The target was an anti-sigma factor antagonist from Sporomusaceae.

Target sequence: MKNQEFQVAGSQVIVHLAGDLQGELVAEIRETLLDYIEKGYYNFTLNFSKVTGINSTGLGTLVNIQKRALQNGGNIVLTELQGLAKTAFERTRLTKAFPILQDSDSDRDCHDCIS

Starting minibinder sequence: SFDESRFRVIPFVEDGIKYLKILYFDENGEILGRMIVRSDEEPISPSDTRLRAEVLMHAAEPDEDGEPFELTLN

A model of the two together, with the target as the first chain:
């Protein structure tokens, strides 16, 4: 999986995503995240600092994984959302489906939007 | 590939707030997923509606209990 970095920190998985999130890259990210969930990791931080774009496949995949994380009592938090990726999340209002890390507010924002 | 015939977009109002309900269907006409988006704070263009439908298509997957995927974006 090209240029994506995964780090385990206690019970959390920190993922530094990179590049244009579409096609085969999204499929590989999906399989890796599902493998972590199978191993009992339900809390993820996805860092977007190196992400240059995301399409509907990427967005839909992240929503699906967030549903699975929430079903297991976990959560996916987004950090450093910027550029075209930020615009894509805003146009779809999917910023409301994930907590976005800010100075005073780091968890629990999305639990009511996915049932 | 995206198939427009498998989607329905239904505007509705609840408690004075405007929403769009987007439904995604399997080939047998059963609902696989549903997205509800509040539509009165910012205009939702046809291209934004299509993008949401595509997201719903990729987010929805069948589960064993037969419950459709549901997402509400207030």
């Amino acid at each position: 999986m090209k240029n994506q970095e995964f780090q385990v920190a206690g019970s959390q998985v920190i993922v530094h995503l990179a590049g244009d999130l579409q096609g085969e890259l999204v499929a590989e990210i999906r399989e890796t995240l599902l493998d972590y969930i199978e191993k009992g990791y339900y809390n993820f931080t996805l860092n977007f600092s190196k992400v240059t774009g995301i399409n509907s496949t990427g967005l839909g995949t992240l929503v699906n994984i967030q549903k699975r994380a929430l079903q297991n009592g976990g959560n996916i938090v987004l950090t450093e959302l910027q550029g075209l990726a930020k615009t894509a999340f805003e146009r779809t209002r999917l910023t409301k489906a994930f907590p976005i890390l800010q100075d005073s507010d780091s968890d629990r924002d999305c639990h009511d939007c996915i049932s | 590939s995206f198939d427009e015939s498998r989607f329905r977009v239904i505007p509705f109002v609840e408690d004075g707030i405007k929403y769009l309900k987007i439904l995604y269907f399997d080939e047998n006409g059963e609902i696989l997923g549903r997205m509800i988006v509040r539509s009165d704070e910012e205009p939702i263009s046809p291209s934004d509606t299509r993008l949401r439908a595509e997201v719903l298509m990729h987010a929805a997957e069948p589960d064993e209990d037969g419950e459709p995927f549901e997402l509400t974006l207030n």

All structures and outcomes described here were computed predictions, and none was tested experimentally.

The first mutant carried E54S, in helix 1 of the binder, where E54 had hydrogen-bonded to target S56. Due to this substitution, the predicted interaction was severely undermined. No reliable binding pose emerged to explain why, though serine favors helices less than glutamate and may have unsettled this one. The starting design remained the parent sequence.

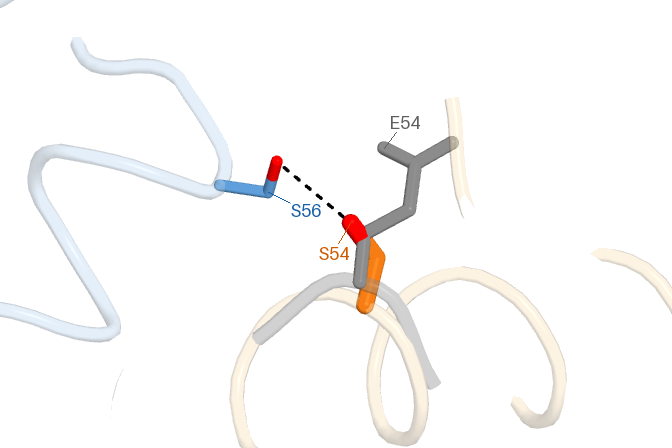
E54S beside target S56, with the old side chain in gray, the new one in orange and the target in blue. These views use one predicted model apiece and draw its polar contacts as dashes; some don't hold up in repeat predictions, and the text doesn't count them.

In L51F+D63N, helix residue L51 had rested against target S56, R91 and T92, while loop residue D63 had grazed target K67. Incorporating the pair was predicted to boost affinity greatly, and this mutant became the parent sequence. F51 kept the leucine's partners and added target L59, whereas N63 only brushed target N64 and R68. The larger ring probably filled this patch better, although neither substitution was tried alone.

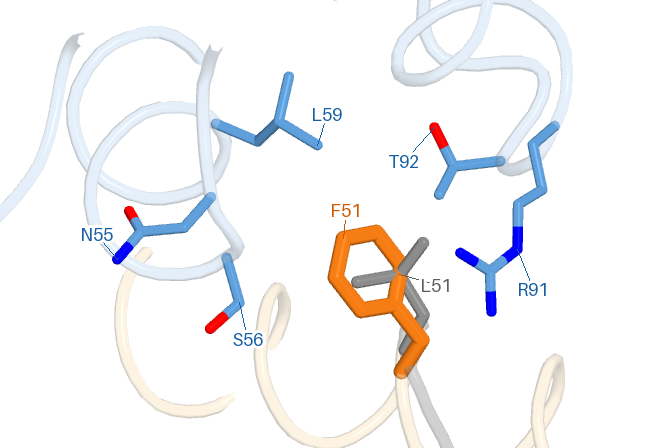
L51F among target N55, S56, L59, R91 and T92.

R38Q+H58Y changed a strand 3 arginine that had a backbone hydrogen bond with target R93, and a helix histidine that lay against target S56 and T57, hydrogen-bonding to the latter. With both on the binder, computed affinity fell far below that of the parent sequence. The mutant could not be placed with confidence. Tyrosine may have been too bulky here, but its effect could not be separated from that of R38Q.

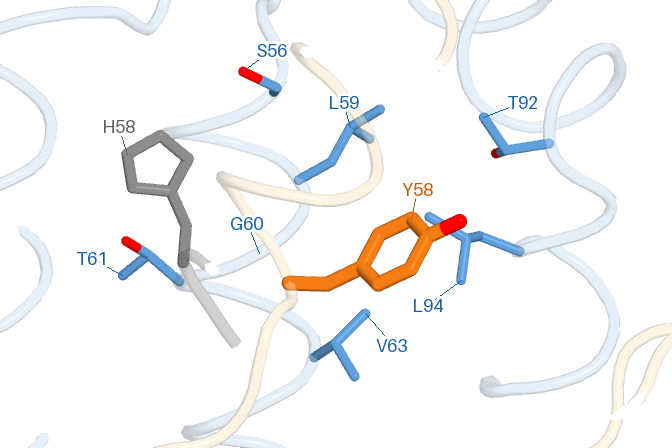
H58Y laid onto the earlier design's pose, near target S56, L59, G60 and T61.

D48M+A59L altered the helix, where D48 had formed a salt bridge with target R91, and A59 had sat against target G60 and V63 with a backbone hydrogen bond to N64. The pair was flagged for a large predicted loss of affinity and dropped. No dependable pose was found. Removing the charge, crowding the close approach to target G60, or both could have been responsible.

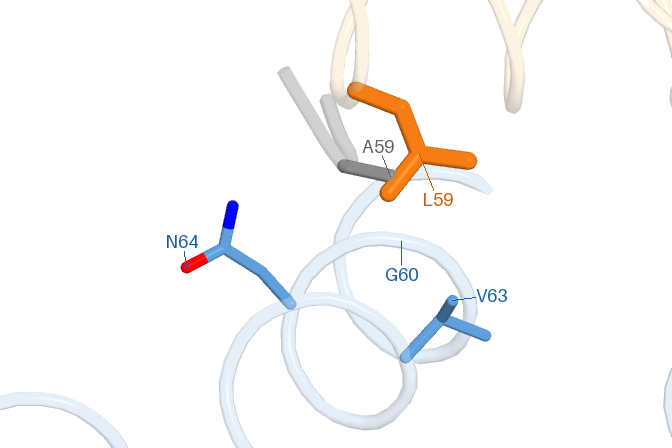
A59L facing target G60, V63 and N64.

In R52F+L73F, helix residue R52 had touched target T92 and hydrogen-bonded to the backbone of R91, while L73, on strand 4, had lain against target R93, K96 and A97. Once both were introduced, the design became a far weaker binder in the model, and the parent sequence stood. The pose shifted, with F52 on target T92 and R93, and F73 on target R93, L94 and K96. One or both rigid rings may have fitted the earlier arrangement poorly.

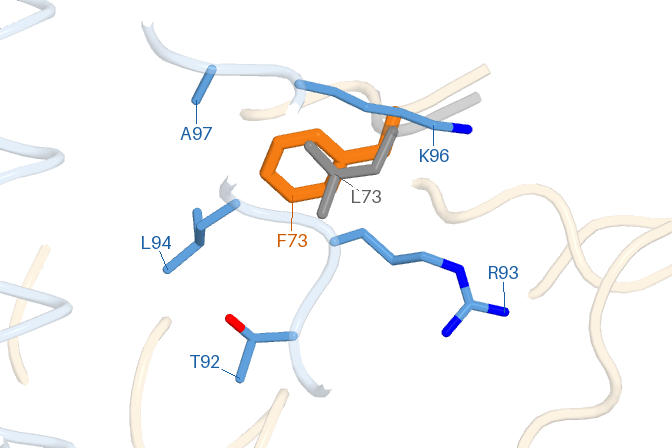
L73F among target T92, R93, L94, K96 and A97.

A59Q+P62W replaced the alanine facing target G60, V63 and N64, along with a helix proline that touched target R30 and had a backbone hydrogen bond with R68. These substitutions rendered the modelled binder much less sticky toward the target and were not kept. There was no trustworthy pose to inspect, but the added bulk may have held the helix away from the target.

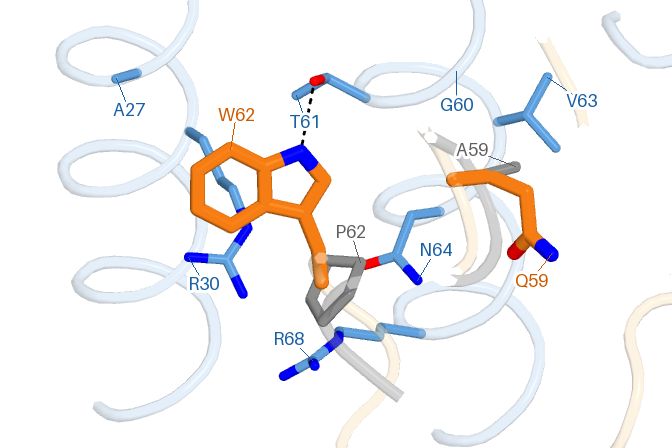
A59Q+P62W with target residues including R30, G60, V63, N64 and R68.

R52M changed only the helix arginine that touched target T92 and bonded to the backbone of R91. Due to R52M, the predicted interaction was reinforced, giving a new parent sequence. The pose shifted and M52 settled against target T92 and R93. Binder E41 gained a salt bridge to target K96, and binder P43 replaced R38 in a backbone hydrogen bond with target R93. A neutral, flexible side chain probably suited the site because arginine had put positive charge near that same R93.

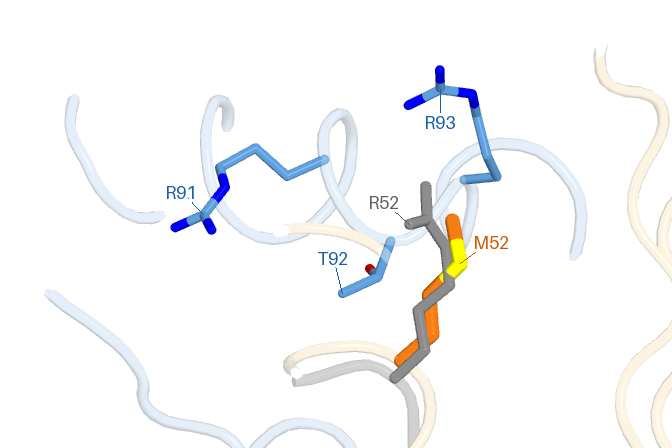
R52M beside target R91, T92 and R93.

L23E lay on strand 2, where the leucine had no lasting contact with the target. Incorporating it left predicted affinity essentially unaltered, and it was not retained. E23 found no steady partner either, presumably because the position lay outside the interface.

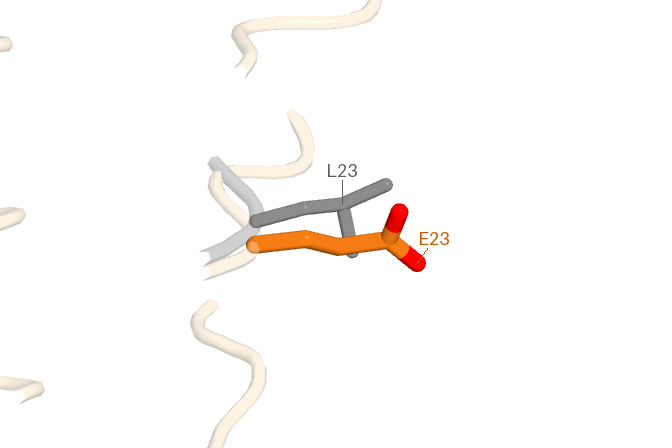
L23E, with no target residue near enough to be drawn.

In E42D+P62L, loop residue E42 had a backbone hydrogen bond with target R93, and helix residue P62 now only skimmed target R30, N64 and R68. With this pair on the binder, computed affinity increased, and the mutant became the parent sequence. D42 kept the backbone bond, while L62 nestled against target R30, T61 and N64. Binder D48 gained a salt bridge to target R93, and binder E54 lost its bond to target S56. Fuller packing by leucine was a plausible cause, though it was not isolated from E42D.

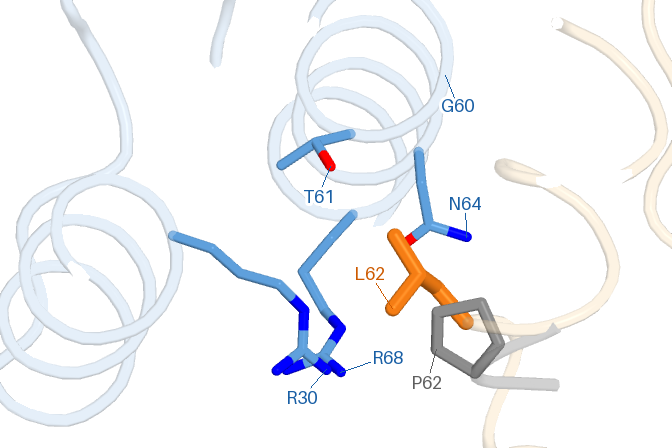
P62L among target R30, G60, T61, N64 and R68.

E54H+L73W replaced the helix glutamate, by then only grazing target S56, and the strand leucine on target R93, K96 and A97. The pair was flagged for a predicted affinity loss and set aside. H54 hardly reached S56, W73 lacked the A97 contact, and despite new contacts elsewhere, binder D48 and N74 lost their bonds to target R93 and K96, respectively. As with L73F, an aromatic ring may have fitted poorly, but both mutants carried a second substitution.

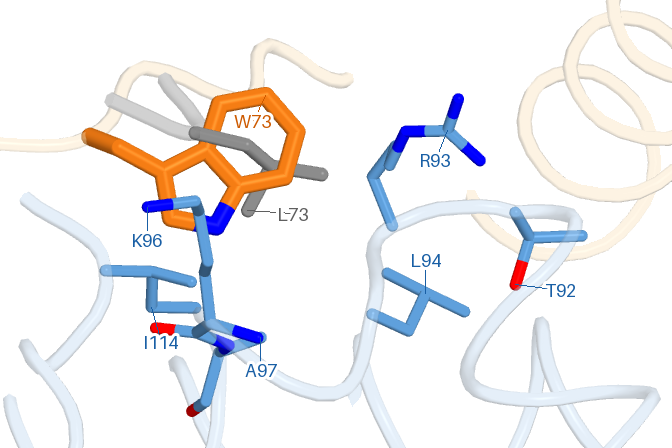
L73W among target T92, R93, L94, K96, A97 and I114.

H58N exchanged the helix histidine that lay on target S56 and T57 and hydrogen-bonded to T57. Once it was introduced, the design was predicted to bind neither more tightly nor more weakly, so the parent sequence stayed. N58 touched both residues and bonded to S56 instead, suggesting that a compact polar side chain could do the histidine's job.

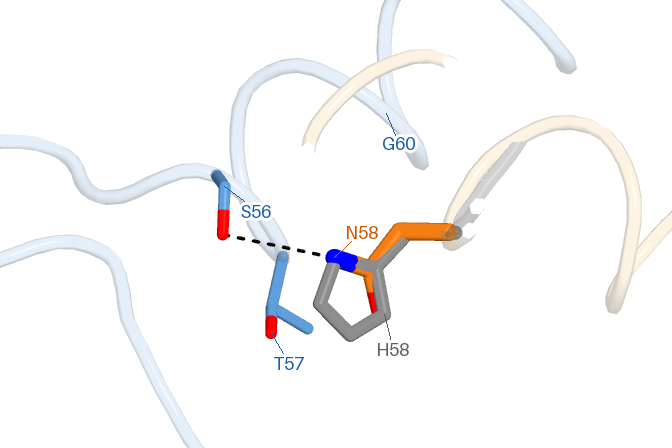
H58N beside target S56, T57 and G60.

F69L+E70R lay on strand 4, where F69 had covered target V63, N64 and K67, and E70 had a backbone hydrogen bond with K67. The pair rendered the modelled binder about as sticky as before and was not adopted. L69 made only glancing contacts, and R70 paired backbone to backbone with target S115. Gains elsewhere, including a hydrogen bond from binder N63 to target K67, may have offset the lost packing.

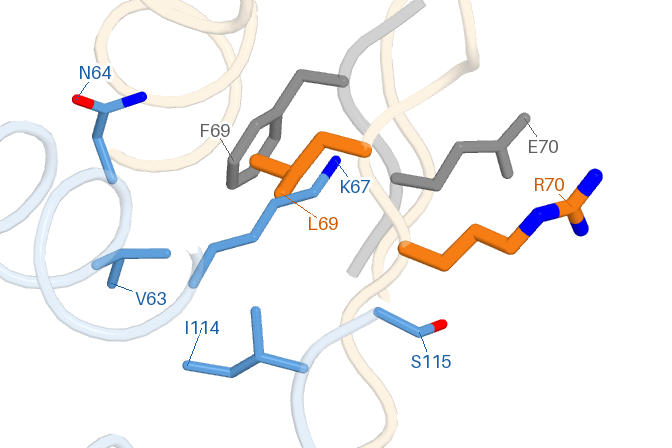
F69L+E70R near target V63, N64, K67, I114 and S115.

R38L replaced the strand 3 arginine, which at this stage only brushed target K96. The predicted interaction was largely undisturbed by it, and the parent sequence was kept. L38 was just as marginal, so the position probably contributed little. Binder P43 lost its backbone bond to target R93 at no evident cost.

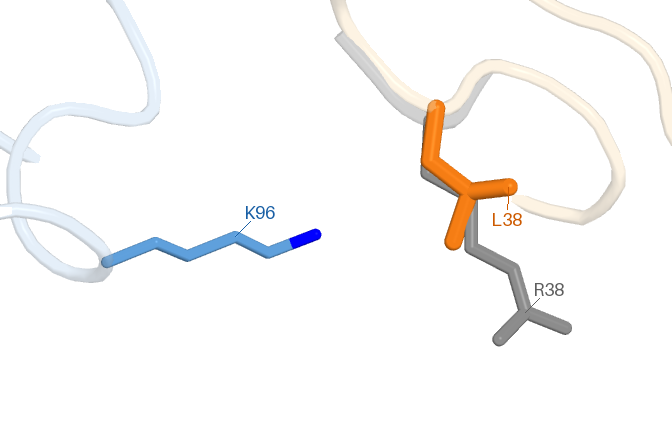
R38L near target K96.

H58N+L62N changed the helix histidine on target S56 and T57 and the leucine on target R30, T61 and N64. Incorporating both made little difference to expected affinity, and neither was carried forward. N58 again bonded to S56, while N62 touched R30 and N64 and formed hydrogen bonds with target R30 and R68. These polar contacts may have compensated for the leucine's packing.

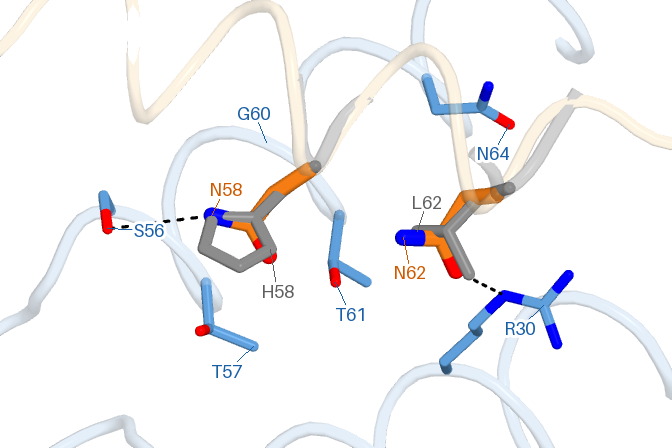
H58N+L62N with target R30, S56, T57, G60, T61 and N64.

In P43S+E70I, loop residue P43 and strand residue E70 had made backbone hydrogen bonds with target R93 and K67, respectively. With both substitutions on the binder, computed affinity roughly matched that of the parent sequence, which was retained. Neither new residue held a steady contact, and binder D42, D48 and N74 also lost polar links, while binder L73 gained target L94. Those links may therefore have been dispensable.

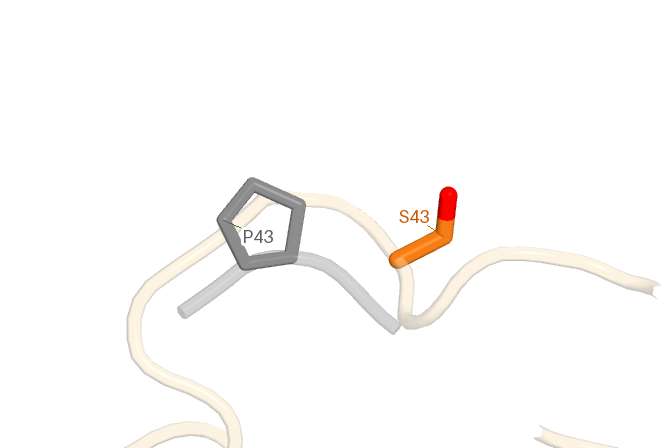
P43S, with the old binder laid onto the new pose and no target residue near enough to be drawn.

A59H replaced the helix alanine that sat on target G60 and had a backbone hydrogen bond with N64. It was flagged for a predicted loss of affinity and discarded. H59 leaned on target V63 and N64 but lacked both the G60 contact and the backbone bond, and binder D48 and M52 lost their contacts with target R93. Consistent with the mutants containing A59L and A59Q, a larger side chain probably kept the helix from seating closely.

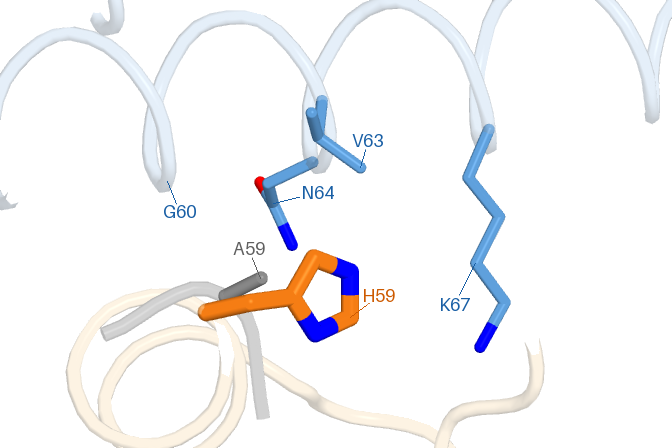
A59H facing target G60, V63, N64 and K67.

The best design overall carried E42D+L51F+R52M+P62L+D63N. It had a confidently modelled interface and was predicted to bind far better than the starting design.

Final sequence: SFDESRFRVIPFVEDGIKYLKILYFDENGEILGRMIVRSDEDPISPSDTRFMAEVLMHAAELNEDGEPFELTLN

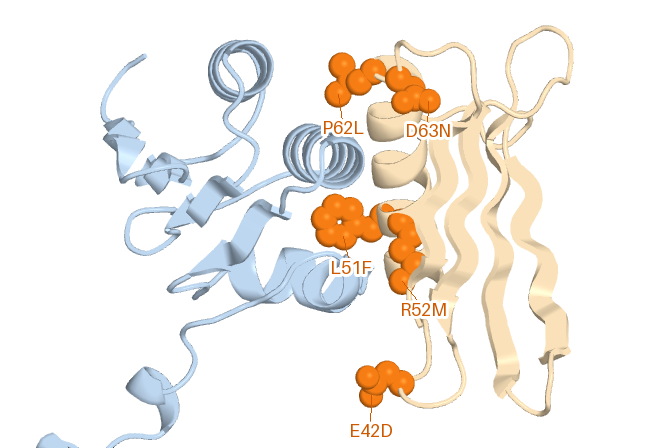
The final complex, with the target in pale blue, the binder in pale orange and side chains that differ from the start as orange spheres.

Against this target, the predictions favored a closely seated binder helix with a largely hydrophobic face. Binder F51 and V55 covered target S56 and L59, with F51 extending to A88, R91 and T92. Near target R91 and R93, binder D48 supplied a complementary charge, and neutral methionine was preferred to arginine at position 52. Further along, the predictions favored a compact hydrogen-bonding residue at 58, histidine or asparagine, and a small alanine at 59 opposite target G60. Position 62 accepted either leucine packing or asparagine hydrogen bonds near target R30.

On strand 4, binder F69 and L71 covered target V63, and L73 lay against target R93, K96 and A97. Positions 23, 38, 43, 69 and 70 tolerated the substitutions tried without benefit. The clearest things to avoid were bulk at 59 and serine in place of E54. Tyrosine at 58 and aromatic residues at 52 or 73 also appeared unfavorable, though that evidence came only from double mutants.